The target is an iron complex transport system ATP-binding protein from the Terrabacteria group.

Target sequence: MRPEVLRANGLAVGYRVRRRASTVLSEVDLGLHAGELVCLLGVNGTGKSTLMRTLAGMQPPLAGSVDLTGVPLAGLSRVERARRLAVVLTTRIQVGNLRGIDLVELGRAPYTGWSGTLGAADKVIVREALALAGAESLAERMLDELSDGERQRLMVARALAQQPDVLLLDEPTAFLDAPRRAELTAMLRGLGRATRLAVLLSTHDVELALRNADVVWLVLPGGSVVAGAPEDLVLDGVLERAFGGRDHTFDPLAGGFQVRAQTHGTARVTGAGDELTEVWTRRALQRCGYRIDDTAAVAEVEVGWHRTADGHRWKVSTPGGNSEHDSLAGVVDTVRRTPPRSATDGR

Starting minibinder sequence: MTDKELKEALKKMLSSNRGRMEFFDAASLYIANGGKDFTLDGLADDFVEEFEEFAKFLGLSKPTKKQKKKLKKAFKKLVKEYKKEFLKR

Predicted starting complex, target first:
């Protein structure tokens, strides 16, 4: 029974340019709950940042309202808001001449007033924020010497020093490589478990969202937003409809996107006991343009595999003959010699 | 207040944790809205209001209309310089 800490009520967001409203998203009725990791997902340019800024109170809504910890956002002072909600925007902020701990100490501003004096309790909170963000080793380092990922962890630590109920992050992984993206996301997920912090992050990284979010807020074509468990959005076909139809397709079984390629036909994969080998065998064939259908009575390519003392062996059957390989590279080379389906037209 | 007091108070404000946080928030919003000058006017008005609160905290009199105009101009300059440095990266 987790309390709702942020609520959008009939919310419309967008821009007013020369007294003309340009609505980007409308009729947003969504709630964020304590301890949740929510990913806001959508095609680039669909209004994710506008929604995030509006939820953060940094931009007025065109219609509707936002409640923060049960109180209308518009009725909160800047200090009252900063004690409840923290925001991490784009990671490329250049702050120069600060140690990591100096940056994190800025998060105590809502509590220290203009005096700026940090008491003993503030210093404890700053150190705890550093620890929660996995950034304690960065405290004495100069910001301009750090990687984008290291600076991002410090920006999260600064936000945590505000002791918020809600943390909003706009594309926090945009400039990170895959390992750093995974590490940051795991830390954010862990914050919900370790504290009651509710986290909303926006991202273009669908696989990251599907793998990690408790709830996905999915921006649809036409400017509406729906929410659901990642698995439900995949099973309902909603995610595929939101992202499909251009240069790539969503593969619901793999949980990711593939570049659209000509279909070479159907492949059947047989092997048992080693899920890792099965998954990567399937991925290699999919990259070559085959649909995997293990129930097919007849497939253009059949690949079996088994473990040996030295690794794995793949047996490949194509219209061109049979072969054996010690690697998936060999399997790929062989199946690429099979003509595209348009040349062998079966259906 | 005097022009000397204005300059010193602005420096103190921007060296304080609260002043730095306020500035970074405003600058980040300016950049997020595409760096449009019309958003900068509103942010500058908000900054002057925060400066008036800070001046009161220091025991200083309110800035004159001329001094408020100077403050807005200084704020806009700092935010544009911040955006320039931000975009270099």
């Amino acid at each position: 029974m987790r309390p709702e800490v942020l609520r959008a009520n009939g919310l419309a967001v967008g821009y007013r340019v020369r007294r003309r409203a340009s609505t980007v998203l409308s009729e947003v009725d969504l709630g964020l709950h304590a301890g949740e990791l929510v990913c806001l997902l959508g095609v680039n340019g669909t209004g994710k940042s506008t929604l995030m800024r509006t939820l953060a109170g940094m931009q007025p809504p065109l219609a509707g309202s936002v409640d923060l910890t049960g109180v209308p956002l518009a009725g909160l002072s800047r200090v009252e808001r900063a004690r409840r909600l923290a925001v991490v925007l784009t990671t490329r902020i250049q702050v120069g001449n600060l140690r990591g701990i100096d940056l994190v100490e800025l998060g105590r501003a809502p509590y220290t007033g203009w005096s700026g004096t940090l008491g003993a309790a503030d210093k404890v909170i700053v150190r705890e924020a550093l620890a929660l963000a996995g950034a304690e080793s960065l405290a004495e380092r100069m910001l301009d010497e750090l990687s984008d990922g290291e600076r991002q962890r410090l920006m999260v630590a600064r936000a945590l020093a505000q002791q918020p109920d809600v943390l909003l992050l706009d594309e926090p992984t945009a400039f990170l490589d895959a390992p750093r993206r995974a590490e940051l996301t795991a830390m954010l997920r862990g914050l919900g478990r370790a504290t009651r912090l509710a986290v909303l992050l926006s991202t273009h990284d669908v696989e990251l969202a599907l793998r990690n979010a408790d709830v996905v807020w999915l921006v649809l074509p036409g400017g509406s937003v729906v929410a659901g468990a990642p698995e439900d959005l995949v099973l309902d076909g909603v995610l595929e409809r939101a992202f499909g139809g251009r240069d790539h397709t969503f593969d619901p079984l793999a949980g990711g996107f593939q570049v659209r390629a000509q279909t070479h036909g159907t492949a059947r994969v047989t092997g048992a006991g080693d899920e890792l080998t099965e998954v990567w065998t399937r991925r290699a064939l999919q990259r070559c343009g085959y649909r995997i259908d293990d129930t097919a009575a007849v497939a253009e390519v059949e690949v079996g595999w088994h473990r040996t003392a030295d690794g794995h062996r793949w047996k490949v059957s194509t219209p061109g003959g049979n072969s054996e390989h010690d690697s998936l590279a060999g399997v790929v080379d062989t199946v690429r010699r099979t003509p595209p389906r348009s040349a062998t037209d079966g259906r | 207040m005097t022009d000397k007091e204005l300059k010193e108070a602005l420096k103190k404000m921007l060296s304080s944790n609260r002043g730095r946080m306020e500035f970074f928030d405003a600058a980040s919003l300016y950049i997020a809205n595409g760096g449009k000058d019309f958003t900068l006017d509103g942010l500058a008005d908000d900054f002057v209001e925060e400066f008036e609160e800070f001046a009161k905290f220091l025991g200083l009199s309110k800035p004159t209309k001329k001094q408020k105009k100077k403050l807005k101009k200084a704020f806009k300059k700092l935010v544009k310089e911040y955006k320039k440095e931000f975009l270099k990266r």

All structures and changes in binding described here are computed predictions, not measurements.

The first step, R18W, replaces an arginine in the binder's second helix that rests against target Trp114. Introducing this swap lowers the predicted affinity, and the starting sequence remains the working design. The variant cannot be placed reliably on the target, so any explanation is tentative, but a rigid indole may fit poorly where a flexible, charged chain lay.

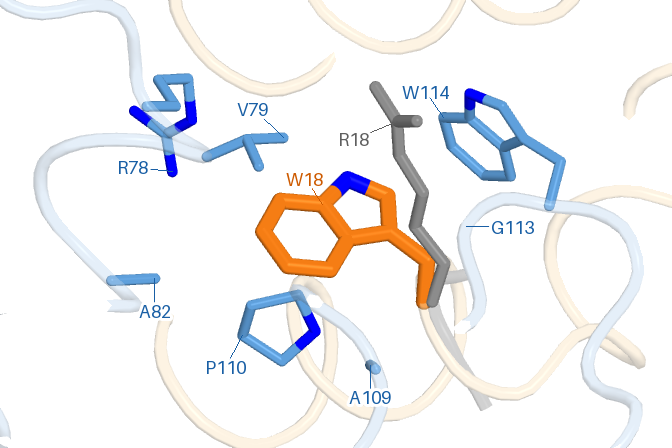
R18W near target Arg78, Ala109 and Trp114, with the old side chain gray, the new one orange and target residues blue. Each close-up shows one of several predicted models, with close polar atoms joined by dashes; the discussion ignores those that don't recur across predictions.

In M13Q+R18Q, glutamine replaces two binder residues that both touch target Trp114. Carrying this pair, the design is predicted to be a weaker binder than the working design. No dependable pose emerges, though polar amides plausibly cover the target's indole less well than methionine and the long stem of arginine.

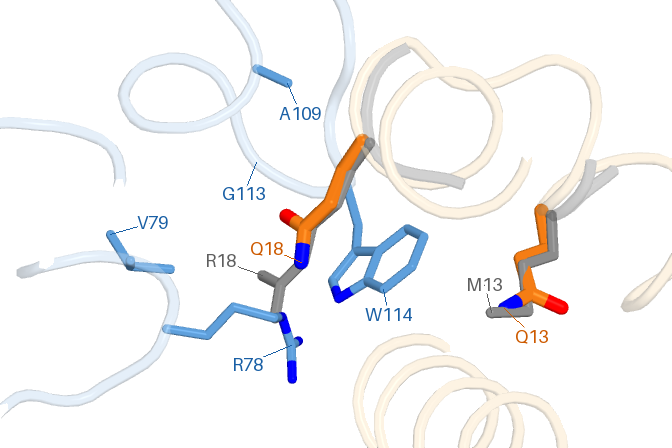
M13Q+R18Q beside target Arg78, Ala109 and Trp114.

F38A+F54K removes two rings from the binder's third helix: Phe38, which has no steady partner, and Phe54, which meets target Trp114. Following these swaps, the target is expected to be bound far worse. The binding geometry is uncertain. A charge in place of the ring beside Trp114 may be costly, but the two effects cannot be separated.

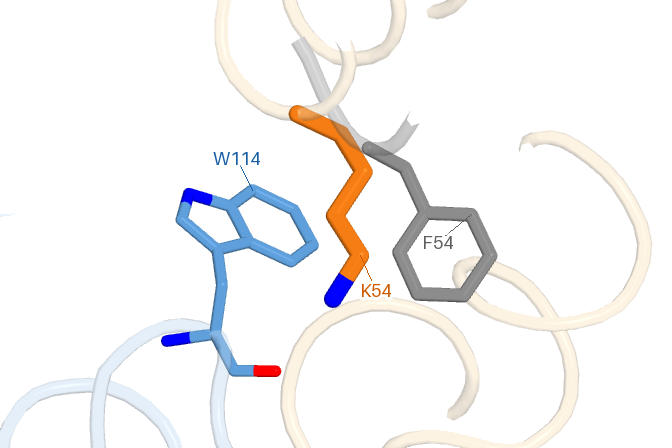
F54K beside target Trp114.

G42F+V86F's counterpart in the starting numbering, G42F+F86V, changes a third-helix glycine with no lasting contact and a fourth-helix phenylalanine lying against target Thr90, Arg92 and Ile93. Put simply, the pair makes the modelled binder stick more tightly, and it becomes the working design. Phe42 lies across target Met58, Gln59 and Pro60, while Val86 only grazes Arg92. Binder Asp25 also gains a salt bridge to target Arg158, and binder Ser28 reaches Thr91. Covering a new loop surface probably outweighs the contacts given up at position 86.

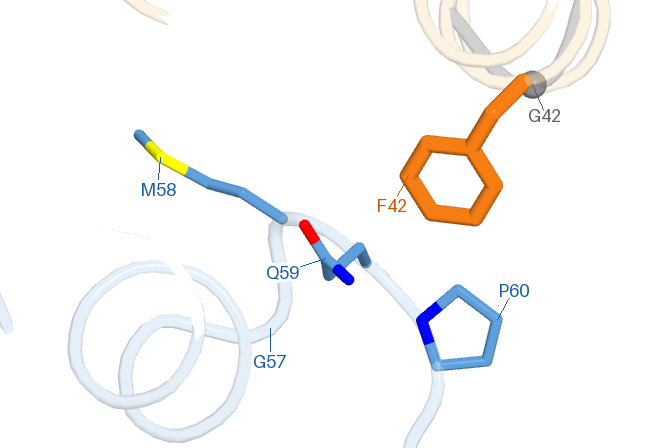
G42F by target Gly57, Met58, Gln59 and Pro60, with the old binder laid onto the new pose.

F24Y+F42M alters that ring on the target's Met58 loop, along with binder Phe24, which contacts target Ile93 and Val95. All told, the variant is predicted to bind about the same, and it is not adopted. Tyr24 retains Val95, while Met42 merely brushes Met58 and Pro60. These sparser contacts do not explain the level result.

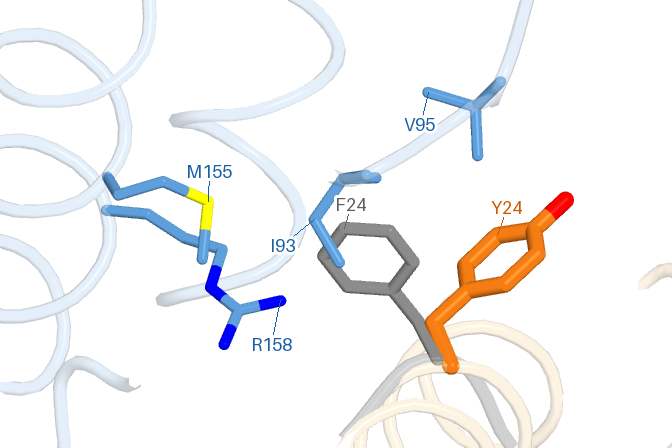
F24Y among target Ile93, Val95, Met155 and Arg158.

F24N+F54T puts small polar residues in place of the binder rings facing target Ile93 and Val95 on one side and Trp114 on the other. Given these swaps, computed binding drops sharply. No trustworthy complex is obtained; stripping hydrophobic cover from two patches at once is a likely cause.

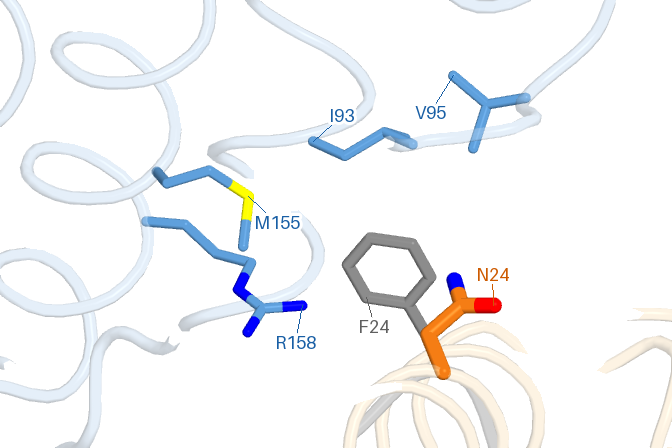
F24N laid onto the earlier design's pose, near target Ile93, Val95, Met155 and Arg158.

F38K+V86F replaces binder Phe38, which now touches target Tyr15, and reverts Val86, at the edge of target Arg92. Introducing the pair reduces the predicted affinity. Phe86 settles against Arg92, but Lys38 scarcely reaches target Arg16, and binder Ser28 leaves Thr91. Losing the aromatic contact with Tyr15 may cost more than the restored ring returns.

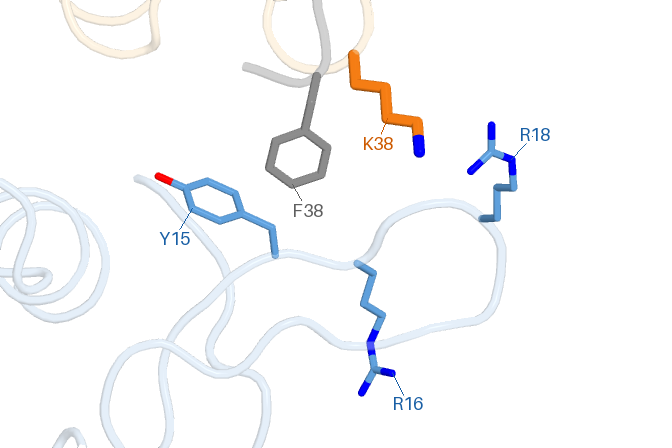
F38K near target Tyr15, Arg16 and Arg18.

F24W enlarges the binder ring that sits on target Ile93 and Val95. With this swap, the design is predicted to be a stronger binder, and Trp24 is carried forward. The indole keeps both partners, while binder Asn17 gains contact with target Leu98 and binder Tyr82 with Ile93. A broader ring probably covers these branched hydrophobic side chains more fully.

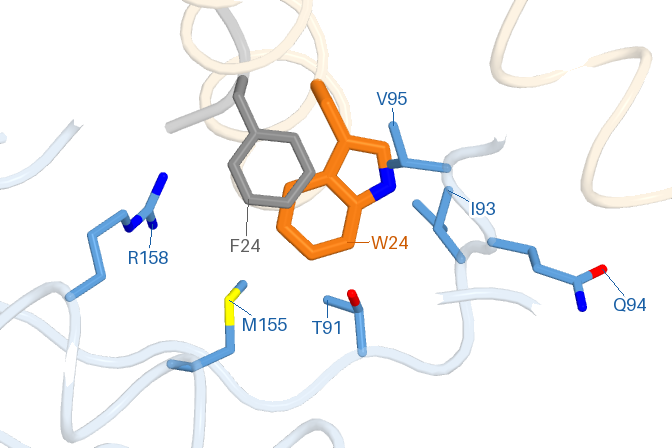
F24W among target Thr91, Ile93, Val95, Met155 and Arg158.

R20N+K36L+F54W changes binder Arg20, hydrogen-bonded to the backbone of target Gly96; Lys36, a loop residue without a steady partner; and Phe54, against target Trp114. After these swaps, the target is expected to be bound much less well. The model offers no reliable pose. A lost hydrogen bond or crowding at Trp114 could each contribute.

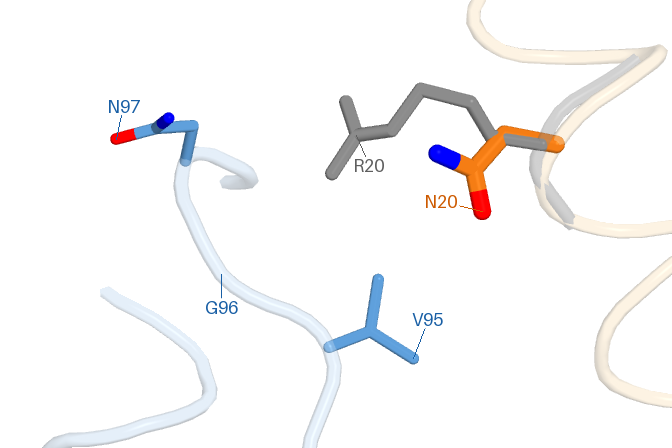
R20N laid onto the earlier design's pose, near target Val95, Gly96 and Asn97.

R18F replaces binder Arg18, which now lies along target Ala109 and Trp114 and hydrogen-bonds to the backbone of Gly113. In the prediction, this makes the binder stick far less tightly. Phe18 touches target Val79, Ala109, Pro110 and Trp114, but the pose shifts, and binder Asn17, Arg20 and Met21 lose their respective contacts with Leu98, Gly96 and Val95. As with tryptophan here, a ring seems a poor substitute for arginine, whose reach and polar tip may help seat the helix.

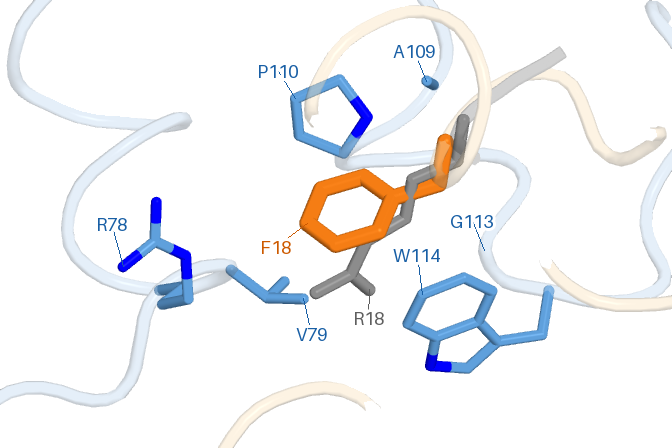
R18F near target Val79, Ala109, Pro110, Gly113 and Trp114, with the old binder laid onto the new pose.

F38K+E49D alters binder Phe38, now against target Tyr15, Gln59 and Pro60, and shortens binder Glu49, which forms a salt bridge with Arg78. Overall, the variant is computed to bind far more weakly. Lys38 only skims target Arg16 and Val17, Asp49 has no stable partner, and the binder shifts, losing its hydrogen bonds to Gly113 and Gly96. Both the missing ring and the shorter acid may be responsible.

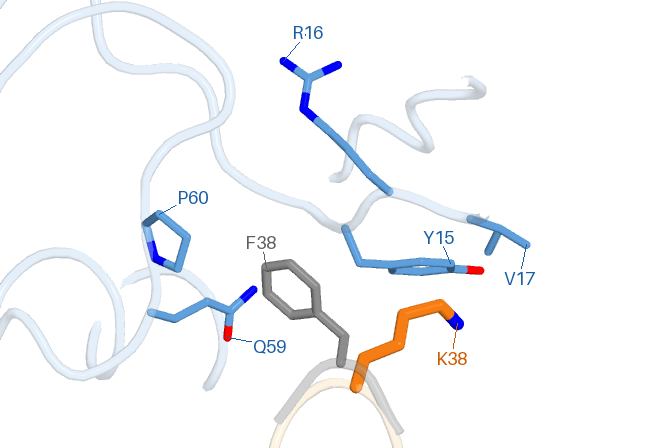
F38K near target Tyr15, Arg16, Val17, Gln59 and Pro60.

D25I+E50D+F54R changes binder Asp25 and Glu50, salt-bridged to target Arg158 and Arg78 respectively, and Phe54, beside target Trp114. Predicted binding falls steeply. Asp50 keeps its bridge and hydrogen-bonds to Trp114, which Arg54 also touches, but Ile25 makes only slight contact with target Leu89. The lost Arg158 bridge may matter, as may the added positive charge and the new proximity of binder Arg18 to target Arg78.

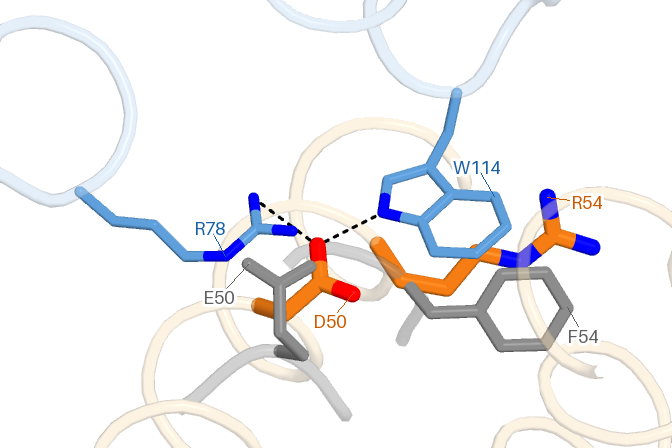
E50D+F54R beside target Arg78 and Trp114.

R18G+E49S+F54M replaces binder Arg18, which engages target Ala109, Gly113 and Trp114, together with Glu49 and Phe54, the partners of target Arg78 and Trp114. Introducing these swaps greatly lowers the expected affinity. No convincing pose results, perhaps because much of the support around Trp114 and Arg78 goes at once, and glycine may also loosen the helix.

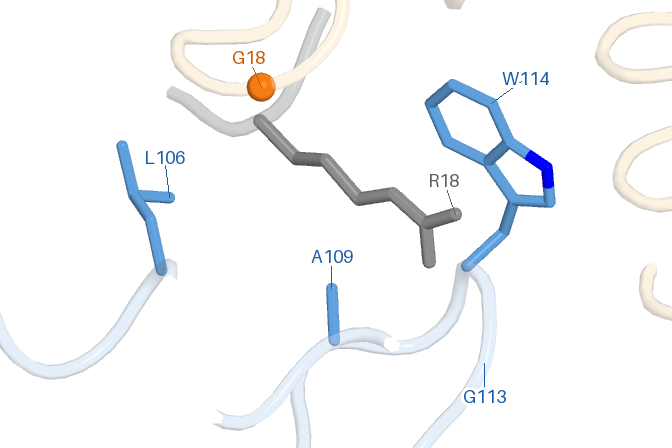
R18G near target Leu106, Ala109, Gly113 and Trp114.

N33S+T39V+R89Q changes binder Asn33, hydrogen-bonded to target Arg53, and binder Thr39 and Arg89, neither now in steady contact. Carrying all three, the design is predicted to be a stronger binder and becomes the working design. Val39 meets target Gln59, Ser33 only brushes Arg53, and Gln89 stays free. Binder Phe38 gains target Arg16, although the contacts of binder Arg20 with Gly96 and Tyr82 with Ile93 lapse. A closer fit around Val39 may explain the gain, but no swap is isolated.

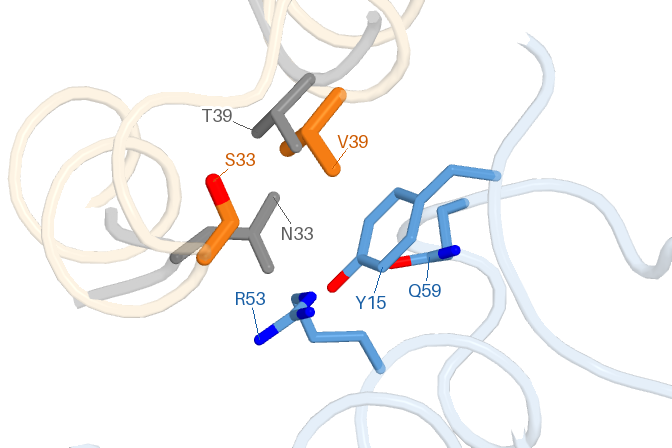
N33S+T39V near target Tyr15, Arg53 and Gln59.

The best design overall carries F24W+N33S+T39V+G42F+F86V+R89Q and is predicted to bind far better than the start.

Final sequence: MTDKELKEALKKMLSSNRGRMEFWDAASLYIASGGKDFVLDFLADDFVEEFEEFAKFLGLSKPTKKQKKKLKKAFKKLVKEYKKEVLKQ

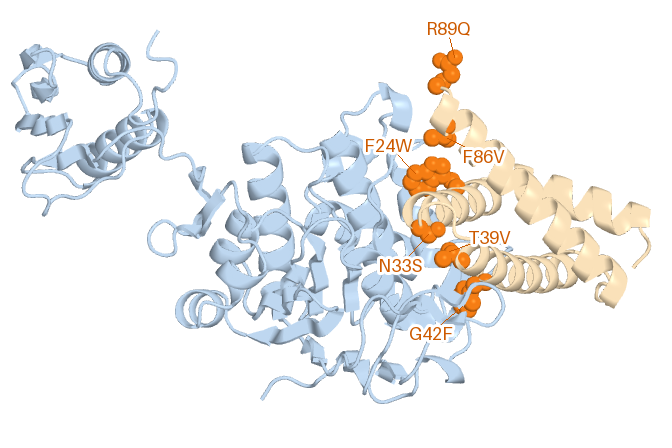
The final complex, with the target pale blue, the binder pale orange and side chains that differ from the start as orange spheres.

The predictions favor a binder that covers several target patches with large nonpolar side chains. Binder position 24 does best with tryptophan over target Ile93 and Val95, with binder Met21 and Leu29 covering further hydrophobic surface. Binder Phe38, Val39 and Phe42 cover target Tyr15 and the loop from Gly57 to Pro60, although methionine appears tolerated at 42. Binder Met13, Phe54 and Phe57 surround target Trp114. Among charged residues, the predictions favor binder Arg18 reaching the target's Gly113 backbone, Asp25 facing target Arg158, and acids such as Asp46 and Glu50 facing target Arg78.

They argue most directly against aromatic rings at binder position 18. Lysine at 38, asparagine at 24 and every tested replacement of Phe54 also accompany weaker predicted binding, though always alongside other swaps.